# A nanobody against Bartonella dihydrofolate reductase

A histidine on a surface loop is the landmark of this site on Bartonella dihydrofolate reductase, an enzyme of folate metabolism. The binder is a nanobody (VHH), numbered sequentially along its chain, as is the target. All structures and binding outcomes here come from prediction, not measurement.

Target sequence: MKVPIYLIAAVAQNGVIGCEGTMPWRLLTDLQRFKALTLGKPIIMGRKTWDSLGHPLPGRTNIVITRNRTFVAEGAVVAHSLFQACDIAEEVATQDGADAVFIIGGGEIFQQGLMIAHKIFLTEILASIEGDSFFPIFDKEKWTIIETQYIPQGDKDNYPTRFVIYERQ

Starting nanobody: EVQLVESGGGLVQAGGSLRLSCAASGSDLDVNTSRWYRQAPGKQRELVASIIVEVEIFYVDSVKGRFTISRDNAENTLYLQMNSLKPEDTAVYYCWDRYATPSGETYWGQGTQVTVSS

Predicted structure:
Amino acid sequence: MKVPIYLIAAVAQNGVIGCEGTMPWRLLTDLQRFKALTLGKPIIMGRKTWDSLGHPLPGRTNIVITRNRTFVAEGAVVAHSLFQACDIAEEVATQDGADAVFIIGGGEIFQQGLMIAHKIFLTEILASIEGDSFFPIFDKEKWTIIETQYIPQGDKDNYPTRFVIYERQ
Amino acid sequence: EVQLVESGGGLVQAGGSLRLSCAASGSDLDVNTSRWYRQAPGKQRELVASIIVEVEIFYVDSVKGRFTISRDNAENTLYLQMNSLKPEDTAVYYCWDRYATPSGETYWGQGTQVTVSS
Repeated sequence: MKVPIYLIAAVAQNGVIGCEGTMPWRLLTDLQRFKALTLGKPIIMGRKTWDSLGHPLPGRTNIVITRNRTFVAEGAVVAHSLFQACDIAEEVATQDGADAVFIIGGGEIFQQGLMIAHKIFLTEILASIEGDSFFPIFDKEKWTIIETQYIPQGDKDNYPTRFVIYERQ
Repeated sequence: EVQLVESGGGLVQAGGSLRLSCAASGSDLDVNTSRWYRQAPGKQRELVASIIVEVEIFYVDSVKGRFTISRDNAENTLYLQMNSLKPEDTAVYYCWDRYATPSGETYWGQGTQVTVSS
């Protein structure tokens, strides 16, 4: 049985997903949703995203993609391509009974993941925010919006957002 | 200006407990990532525990089950409860915080000494 691959990201209106290895926003509501969606499921990330986290995310198999064959990520599984990462993730998901695998960034890994993903879970931050890392442009005619929800700015958020789920046609 | 001030360190016998505090000013801990690090003499500073907002908690394996990181949002204070202390836990313990802004600046406290005698 095939396990679907999803992308999950928070993206500003101008496409920004990060600045200098950090996220230039505070969205408690989005972090809570991210945990709820990903807990118990494998997560795939590039080395820069791993470095930004500073440690593994608990309760999820952390898979880090890097070309550095001597790289060691304590608490994570190292892969050397998105293909290898997806193979590892699918095996883990099958063994654990997880129903999906998530690609969580950064921009280069998202760009590769767009070619194979079944869904995109996107938090659209309703502001233009300065940054140096971007979510790839994708052809929305190949995707159907299956969920959209406006999320007002909460007490611990610094922007309102819109949560959108895209499904590949 | 962000300031982080640690307290609660001291001398304790192995098997004992200590509670470290980190009082923050100029930064709201409840919306940031906060961590405890420690540095033993002649060693590199190492991560002990991390709390990401109100969502994620991480511990290094050497302290799992013995240490608990927590926050009091009303007092803007980060805590580290240390139980079943071992001589190898002897170190200066540092509070760390990452401010959630475009600059992403990080801040360190001055440290508090923990000494565990056998």

The histidine is target H55, surrounded at the start by binder L47, S50 and F58. Nearby, binder V53 and V55 rest against the target helix bearing L28, L31, Q32 and K35. CDR1 reaches target R26 and K156, while CDR3 lies along target T22 and P24. Each trial mutates the baseline, the best design so far, and is compared with it.

## The target helices and neighboring loops

What does R35L/V55L do? Predicted binding is much weaker. In the baseline, binder R35 in CDR1 hydrogen-bonds to the backbone of target L53, and binder V55 in CDR2 touches target L31, Q32 and K35. A leucine side chain cannot supply the arginine's bond, a plausible cost. The variant has no reliable pose, however, so its contacts are unknown.

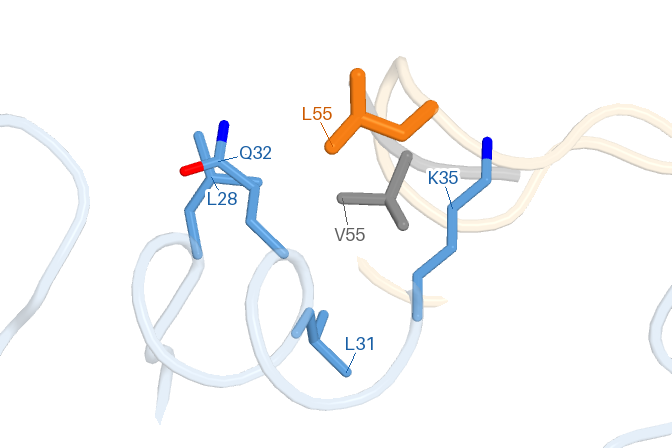
V55L beside target L28, L31, Q32 and K35, with the old side chain gray, the new one orange and target residues blue. Here and below, any dashes link polar atoms that lie close in one sampled model; the discussion ignores those that don't recur across predictions.

How does R35N/P102H fare? Predicted affinity falls. Asparagine can donate a hydrogen bond but may be too short to reach the target L53 backbone. In CDR3, histidine replaces a compact proline that sat against target P24. With no dependable pose, either mutation could be responsible.

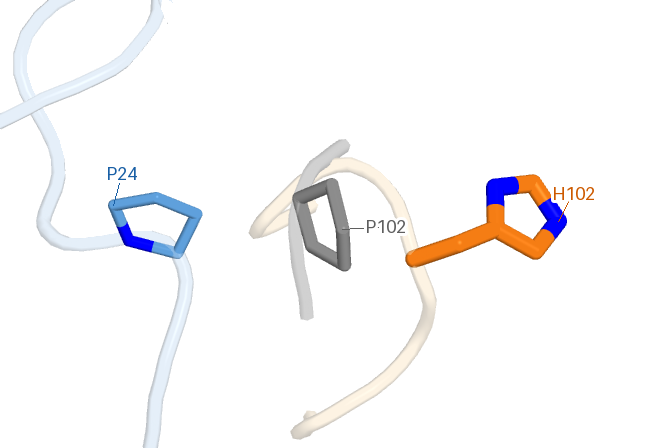
P102H next to target P24.

What about V53T/A100E? The calculation disfavors it. Threonine brings a hydroxyl to where binder V53 met the nonpolar target L28 and L31. Glutamate in CDR3 might seem a good partner for target R26, which binder A100 touched, but the model settles on no pose that could show such a pairing.

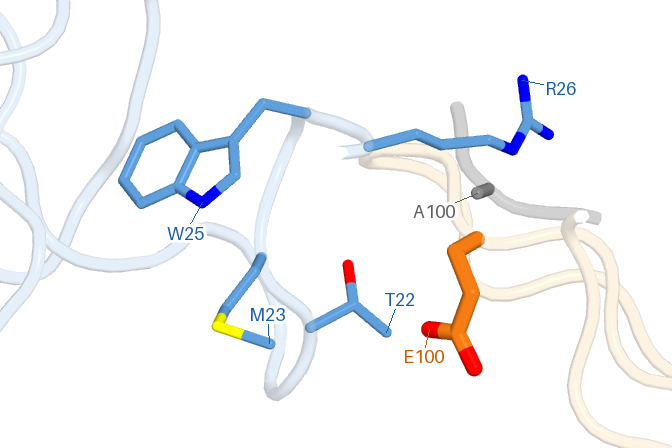
A100E among target T22, M23, W25 and R26.

## Around the histidine and the charged residues

How does the calculation judge S50A/I57F? It is strongly disfavored, and its placement is uncertain. Alanine lacks the hydroxyl with which binder S50 hydrogen-bonds to target H55, which may explain the loss. Binder I57, also in CDR2, only grazed target P58, but a bulky ring there could disturb the loop.

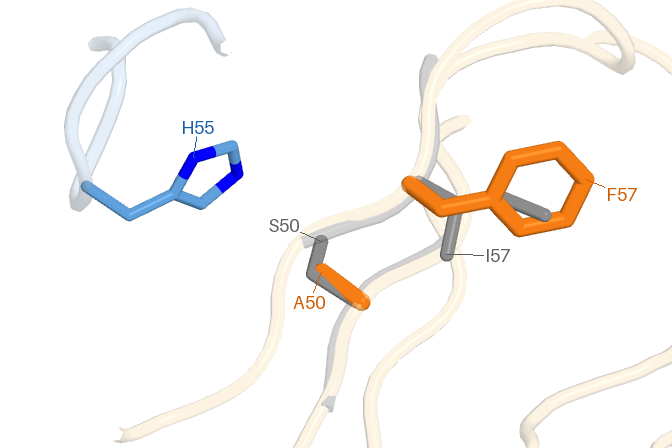
S50A/I57F, shown with target H55.

What follows from R35H/E56Q? Predicted affinity falls sharply, leaving no trustworthy pose. Histidine lacks the reach of binder R35 toward the target L53 backbone. Glutamine keeps the shape of binder E56 in CDR2 but not the charge behind its salt bridge to target R60. Both polar links may suffer.

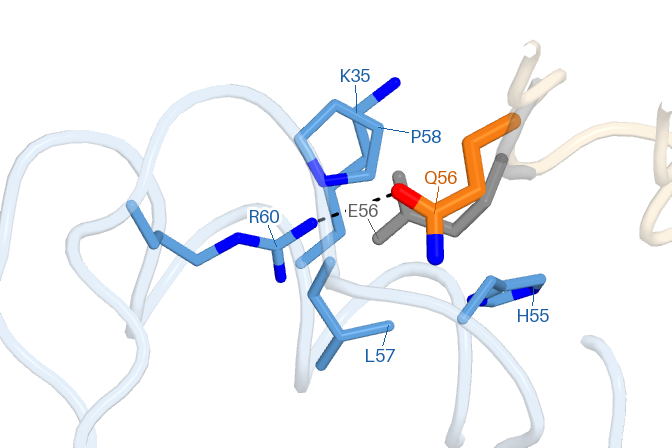
E56Q with target K35, H55, L57, P58 and R60.

Where does D30A/E54I lead? The variant is predicted to bind far worse. Binder D30 in CDR1 formed a salt bridge with target K156, and binder E54 in CDR2 brushed target L28 and K156. Removing both acids may leave that lysine without a partner, although no clear pose emerges to confirm this.

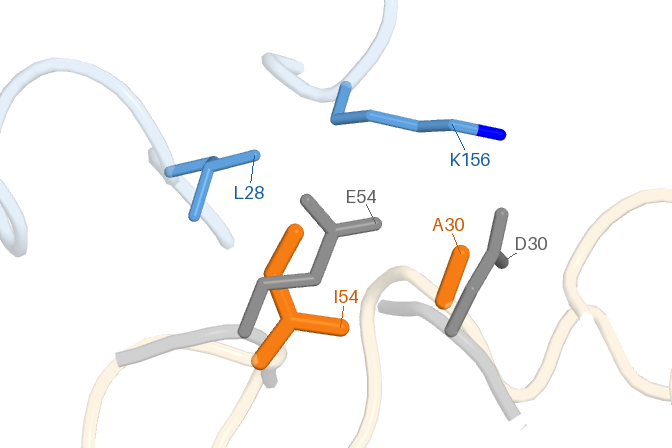
D30A/E54I near target L28 and K156.

What happens with V55L/P102V? Predicted binding is about the same, and the baseline stays. Binder L55 keeps the backbone hydrogen bond to target K35 and lies against target L28, L31 and Q32, so this helix face appears to accept either aliphatic side chain. Binder V102 only skims target T22 and P24. Since V55L is tolerated here, R35L becomes the likelier cause of the first trial's loss.

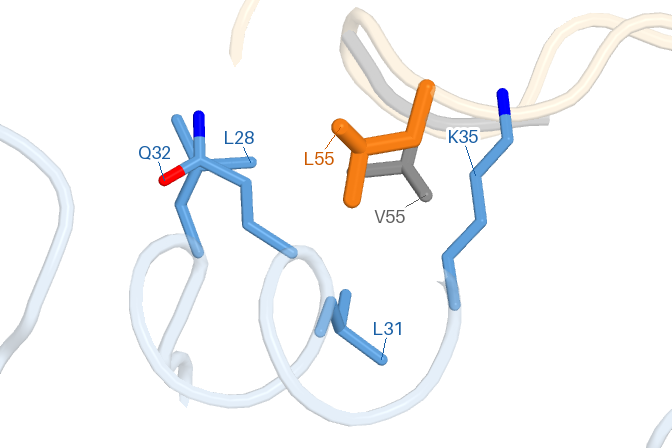
V55L against target L28, L31, Q32 and K35.

How does E54P/T101N compare? Predicted binding is far weaker, with no reliable pose. Binder E54 had only faint contact with target L28 and K156, as did binder T101 in CDR3 with target T22 and P24. Those contacts hardly explain so large a loss. Proline may distort CDR2, and it also removes an acid near the lysine.

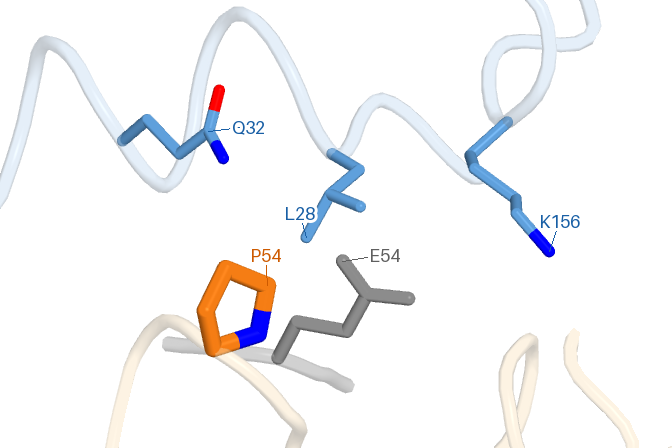
E54P near target L28, Q32 and K156.

What is the effect of D30W/E56D? Predicted affinity drops steeply, and the variant cannot be placed with confidence. Tryptophan trades binder D30's salt bridge to target K156 for a very large ring. Aspartate keeps binder E56's charge but is one carbon shorter, so it may fall short of target R60.

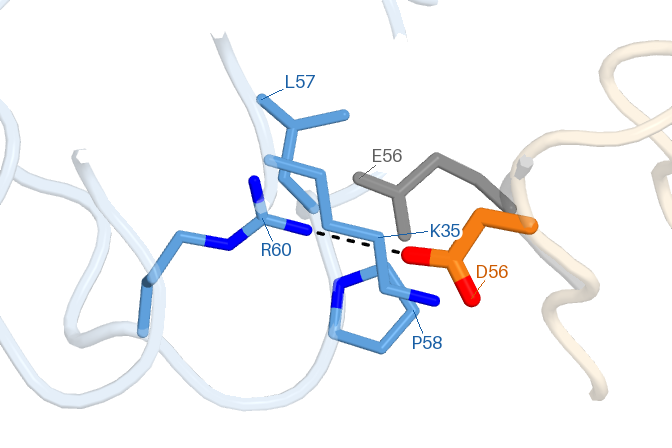
E56D with target K35, L57, P58 and R60.

What comes of V55S/I57Y? The calculation heavily disfavors it and finds no dependable pose. Serine offers little nonpolar surface to target L31, where binder valine and leucine both fit. Tyrosine again puts a ring at binder position 57, near target P58. Either change could account for the result.

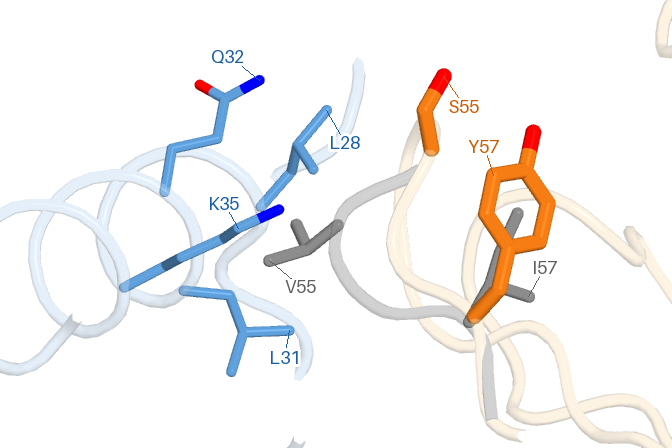
V55S/I57Y laid onto the baseline pose, with target L28, L31, Q32 and K35.

How does D30R/F58I turn out? It is predicted to bind much worse, and its pose is unresolved. Arginine puts a positive charge where binder D30 paired with target K156, inviting repulsion. In CDR2, isoleucine removes the flat ring that binder F58 laid against target H55 and P56.

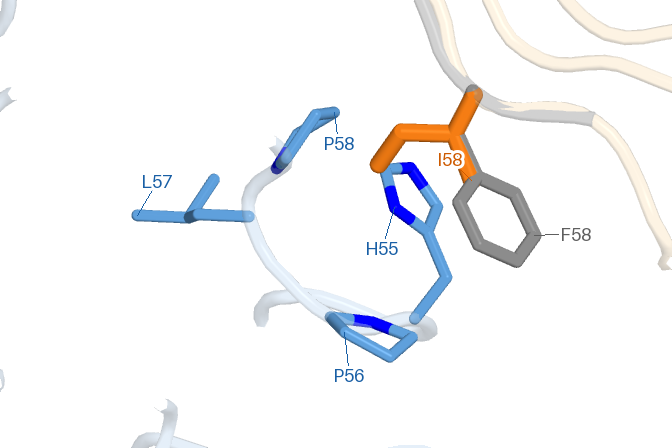
F58I laid onto the baseline pose, with target H55, P56, L57 and P58.

What does S50E/P102F bring? Predicted binding is weaker, again without a clear pose. Glutamate may be too long for the spot where binder S50 bonds to target H55. Phenylalanine, like histidine earlier, may crowd target P24, whereas the smaller valine was tolerated at binder position 102.

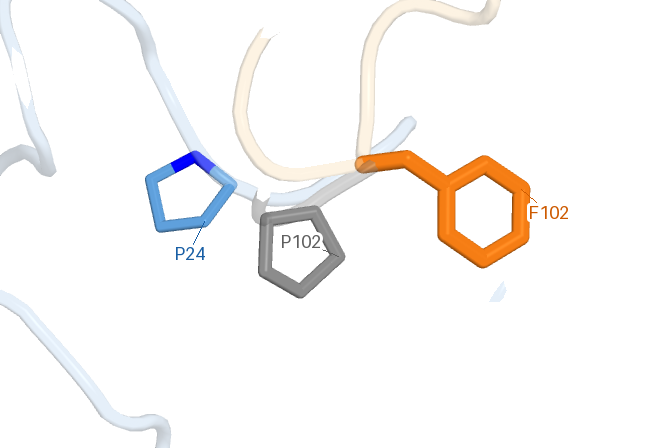
P102F next to target P24.

And I57L/F58Q? Predicted affinity falls a long way, with no trustworthy placement. Leucine is a modest change at a binder position that scarcely meets target P58. Suspicion therefore leans toward the loss of binder F58's ring against target H55 and P56, though neither mutation is tested alone.

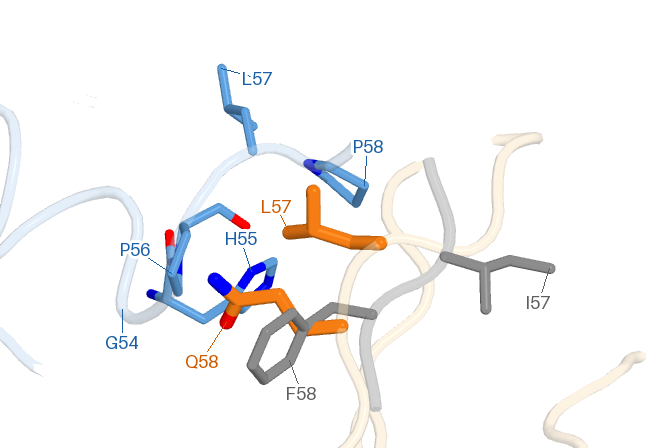
I57L/F58Q laid onto the baseline pose, with target G54, H55, P56, L57 and P58.

## The target's proline and tryptophan loop

What does A100I/G104Y do in CDR3? Predicted affinity is essentially unchanged, so neither mutation is kept. Binder Y104 rests on target T22, which glycine only grazed. Binder I100 brushes target W25 in place of alanine's contact with target R26, and binder P102 loses its hold on target P24. Gains and losses may simply cancel.

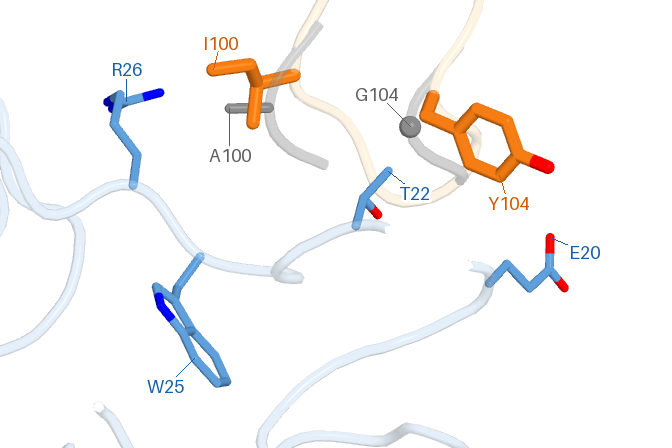
A100I/G104Y among target E20, T22, W25 and R26.

## CDR1 and CDR2 across the site

How does V31A/S50L perform? Predicted binding is much weaker, and no reliable pose appears. Alanine trims binder V31, which touched target R26 and K156. Leucine adds bulk at binder position 50 and cannot hydrogen-bond to target H55. Every replacement of S50 has accompanied a loss, suggesting that a small hydroxyl suits this spot.

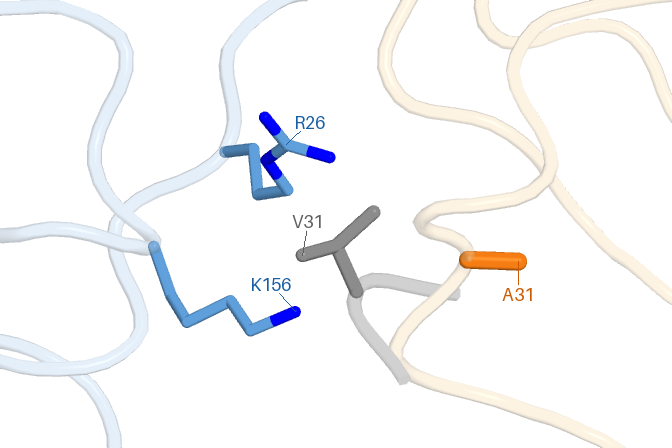
V31A beside target R26 and K156.

What is the outcome of N32E/F58Y? The calculation favors it, and it becomes the baseline. Binder N32 in CDR1 had no steady contact, whereas E32 lies against target R26, an acid beside a base, though no salt bridge is seen. Binder Y58 keeps a ring on target H55 and P56 and also reaches target P58.

Elsewhere, binder E54 gains a backbone hydrogen bond to target Q32. Binder V31 loses its contacts with target R26 and K156, so these appear dispensable, and binder S50 sits less snugly against target H55. The two mutations cannot be credited separately.

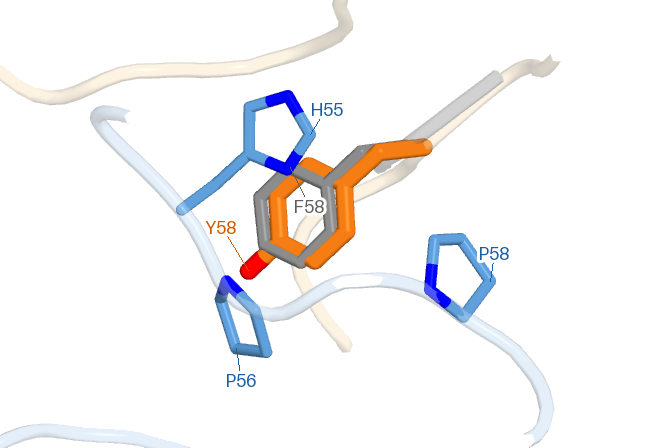
F58Y with target H55, P56 and P58.

What happens when D30Y/V53G is added? Predicted affinity rises, and this variant becomes the baseline. The pose shifts. Binder Y30 gives up the salt bridge to target K156 and lies against target R26 and N158, while binder E54 takes over the bridge. Binder V53 was by now only grazing target L28, and G53 lightly meets target L28 and L31, so removing the side chain may cost little and let CDR2 resettle.

Binder S50 regains close contact with target H55, and binder V55 with target Q32. Binder E32 and A100 leave target R26, and binder E54 loses its bond to target Q32. The gain belongs to the pair, but it shows that an acid at binder position 30 is not essential.

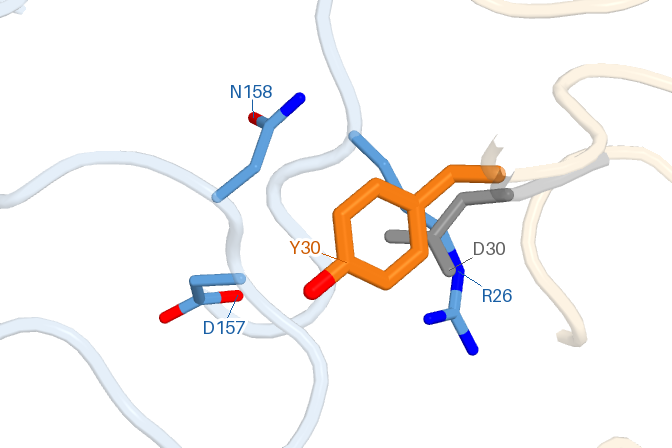
D30Y with target R26, D157 and N158, with the old binder laid onto the new pose.

## What the target wants

The best design overall carries D30Y/N32E/V53G/F58Y. It is predicted to bind far better than the starting nanobody, with moderate confidence in the modelled interface.

Final nanobody: EVQLVESGGGLVQAGGSLRLSCAASGSDLYVETSRWYRQAPGKQRELVASIIGEVEIYYVDSVKGRFTISRDNAENTLYLQMNSLKPEDTAVYYCWDRYATPSGETYWGQGTQVTVSS

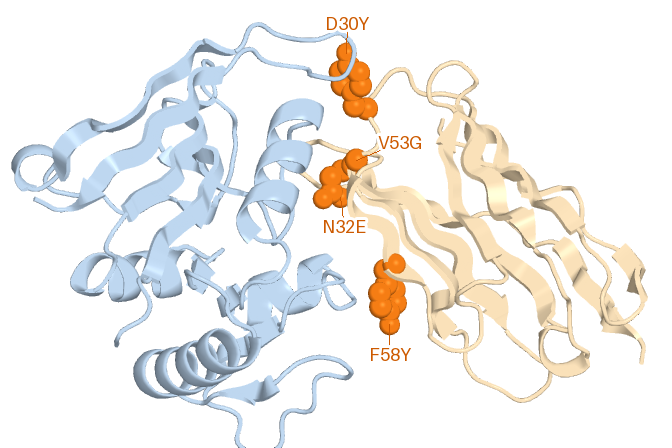
The whole final complex, with the target pale blue, the binder pale orange and side chains that differ from the start as orange spheres.

Because mutations came in pairs, the preferences at single positions are inferences. Around target H55, the predictions favor a small hydroxyl at binder position 50 and an aromatic ring at 58, supported by framework L47. They favor binder R35 for its reach to the target L53 backbone, alongside binder R98, which bonds to the backbone of target S52. Against target L31 and Q32, binder position 55 suits valine or leucine.

The target's basic residues are best matched in the predictions by glutamates, with binder E56 pairing with target R60 and binder E54 with target R26 and K156. Tyrosine at binder position 30 covers target R26 and N158, in combination with G53 and on a background of E32. In CDR3, compact binder A100 and P102 meet target W25 and P24, and extra bulk brings no predicted gain.

The calculation disfavors variants that replace binder R35, S50, E54, E56 or I57, remove the ring at binder position 58, or put serine at 55 or an aromatic ring at 102. Alanine, tryptophan and arginine at binder position 30 also appear only in disfavored pairs, so tyrosine's showing should not be extended to any large side chain.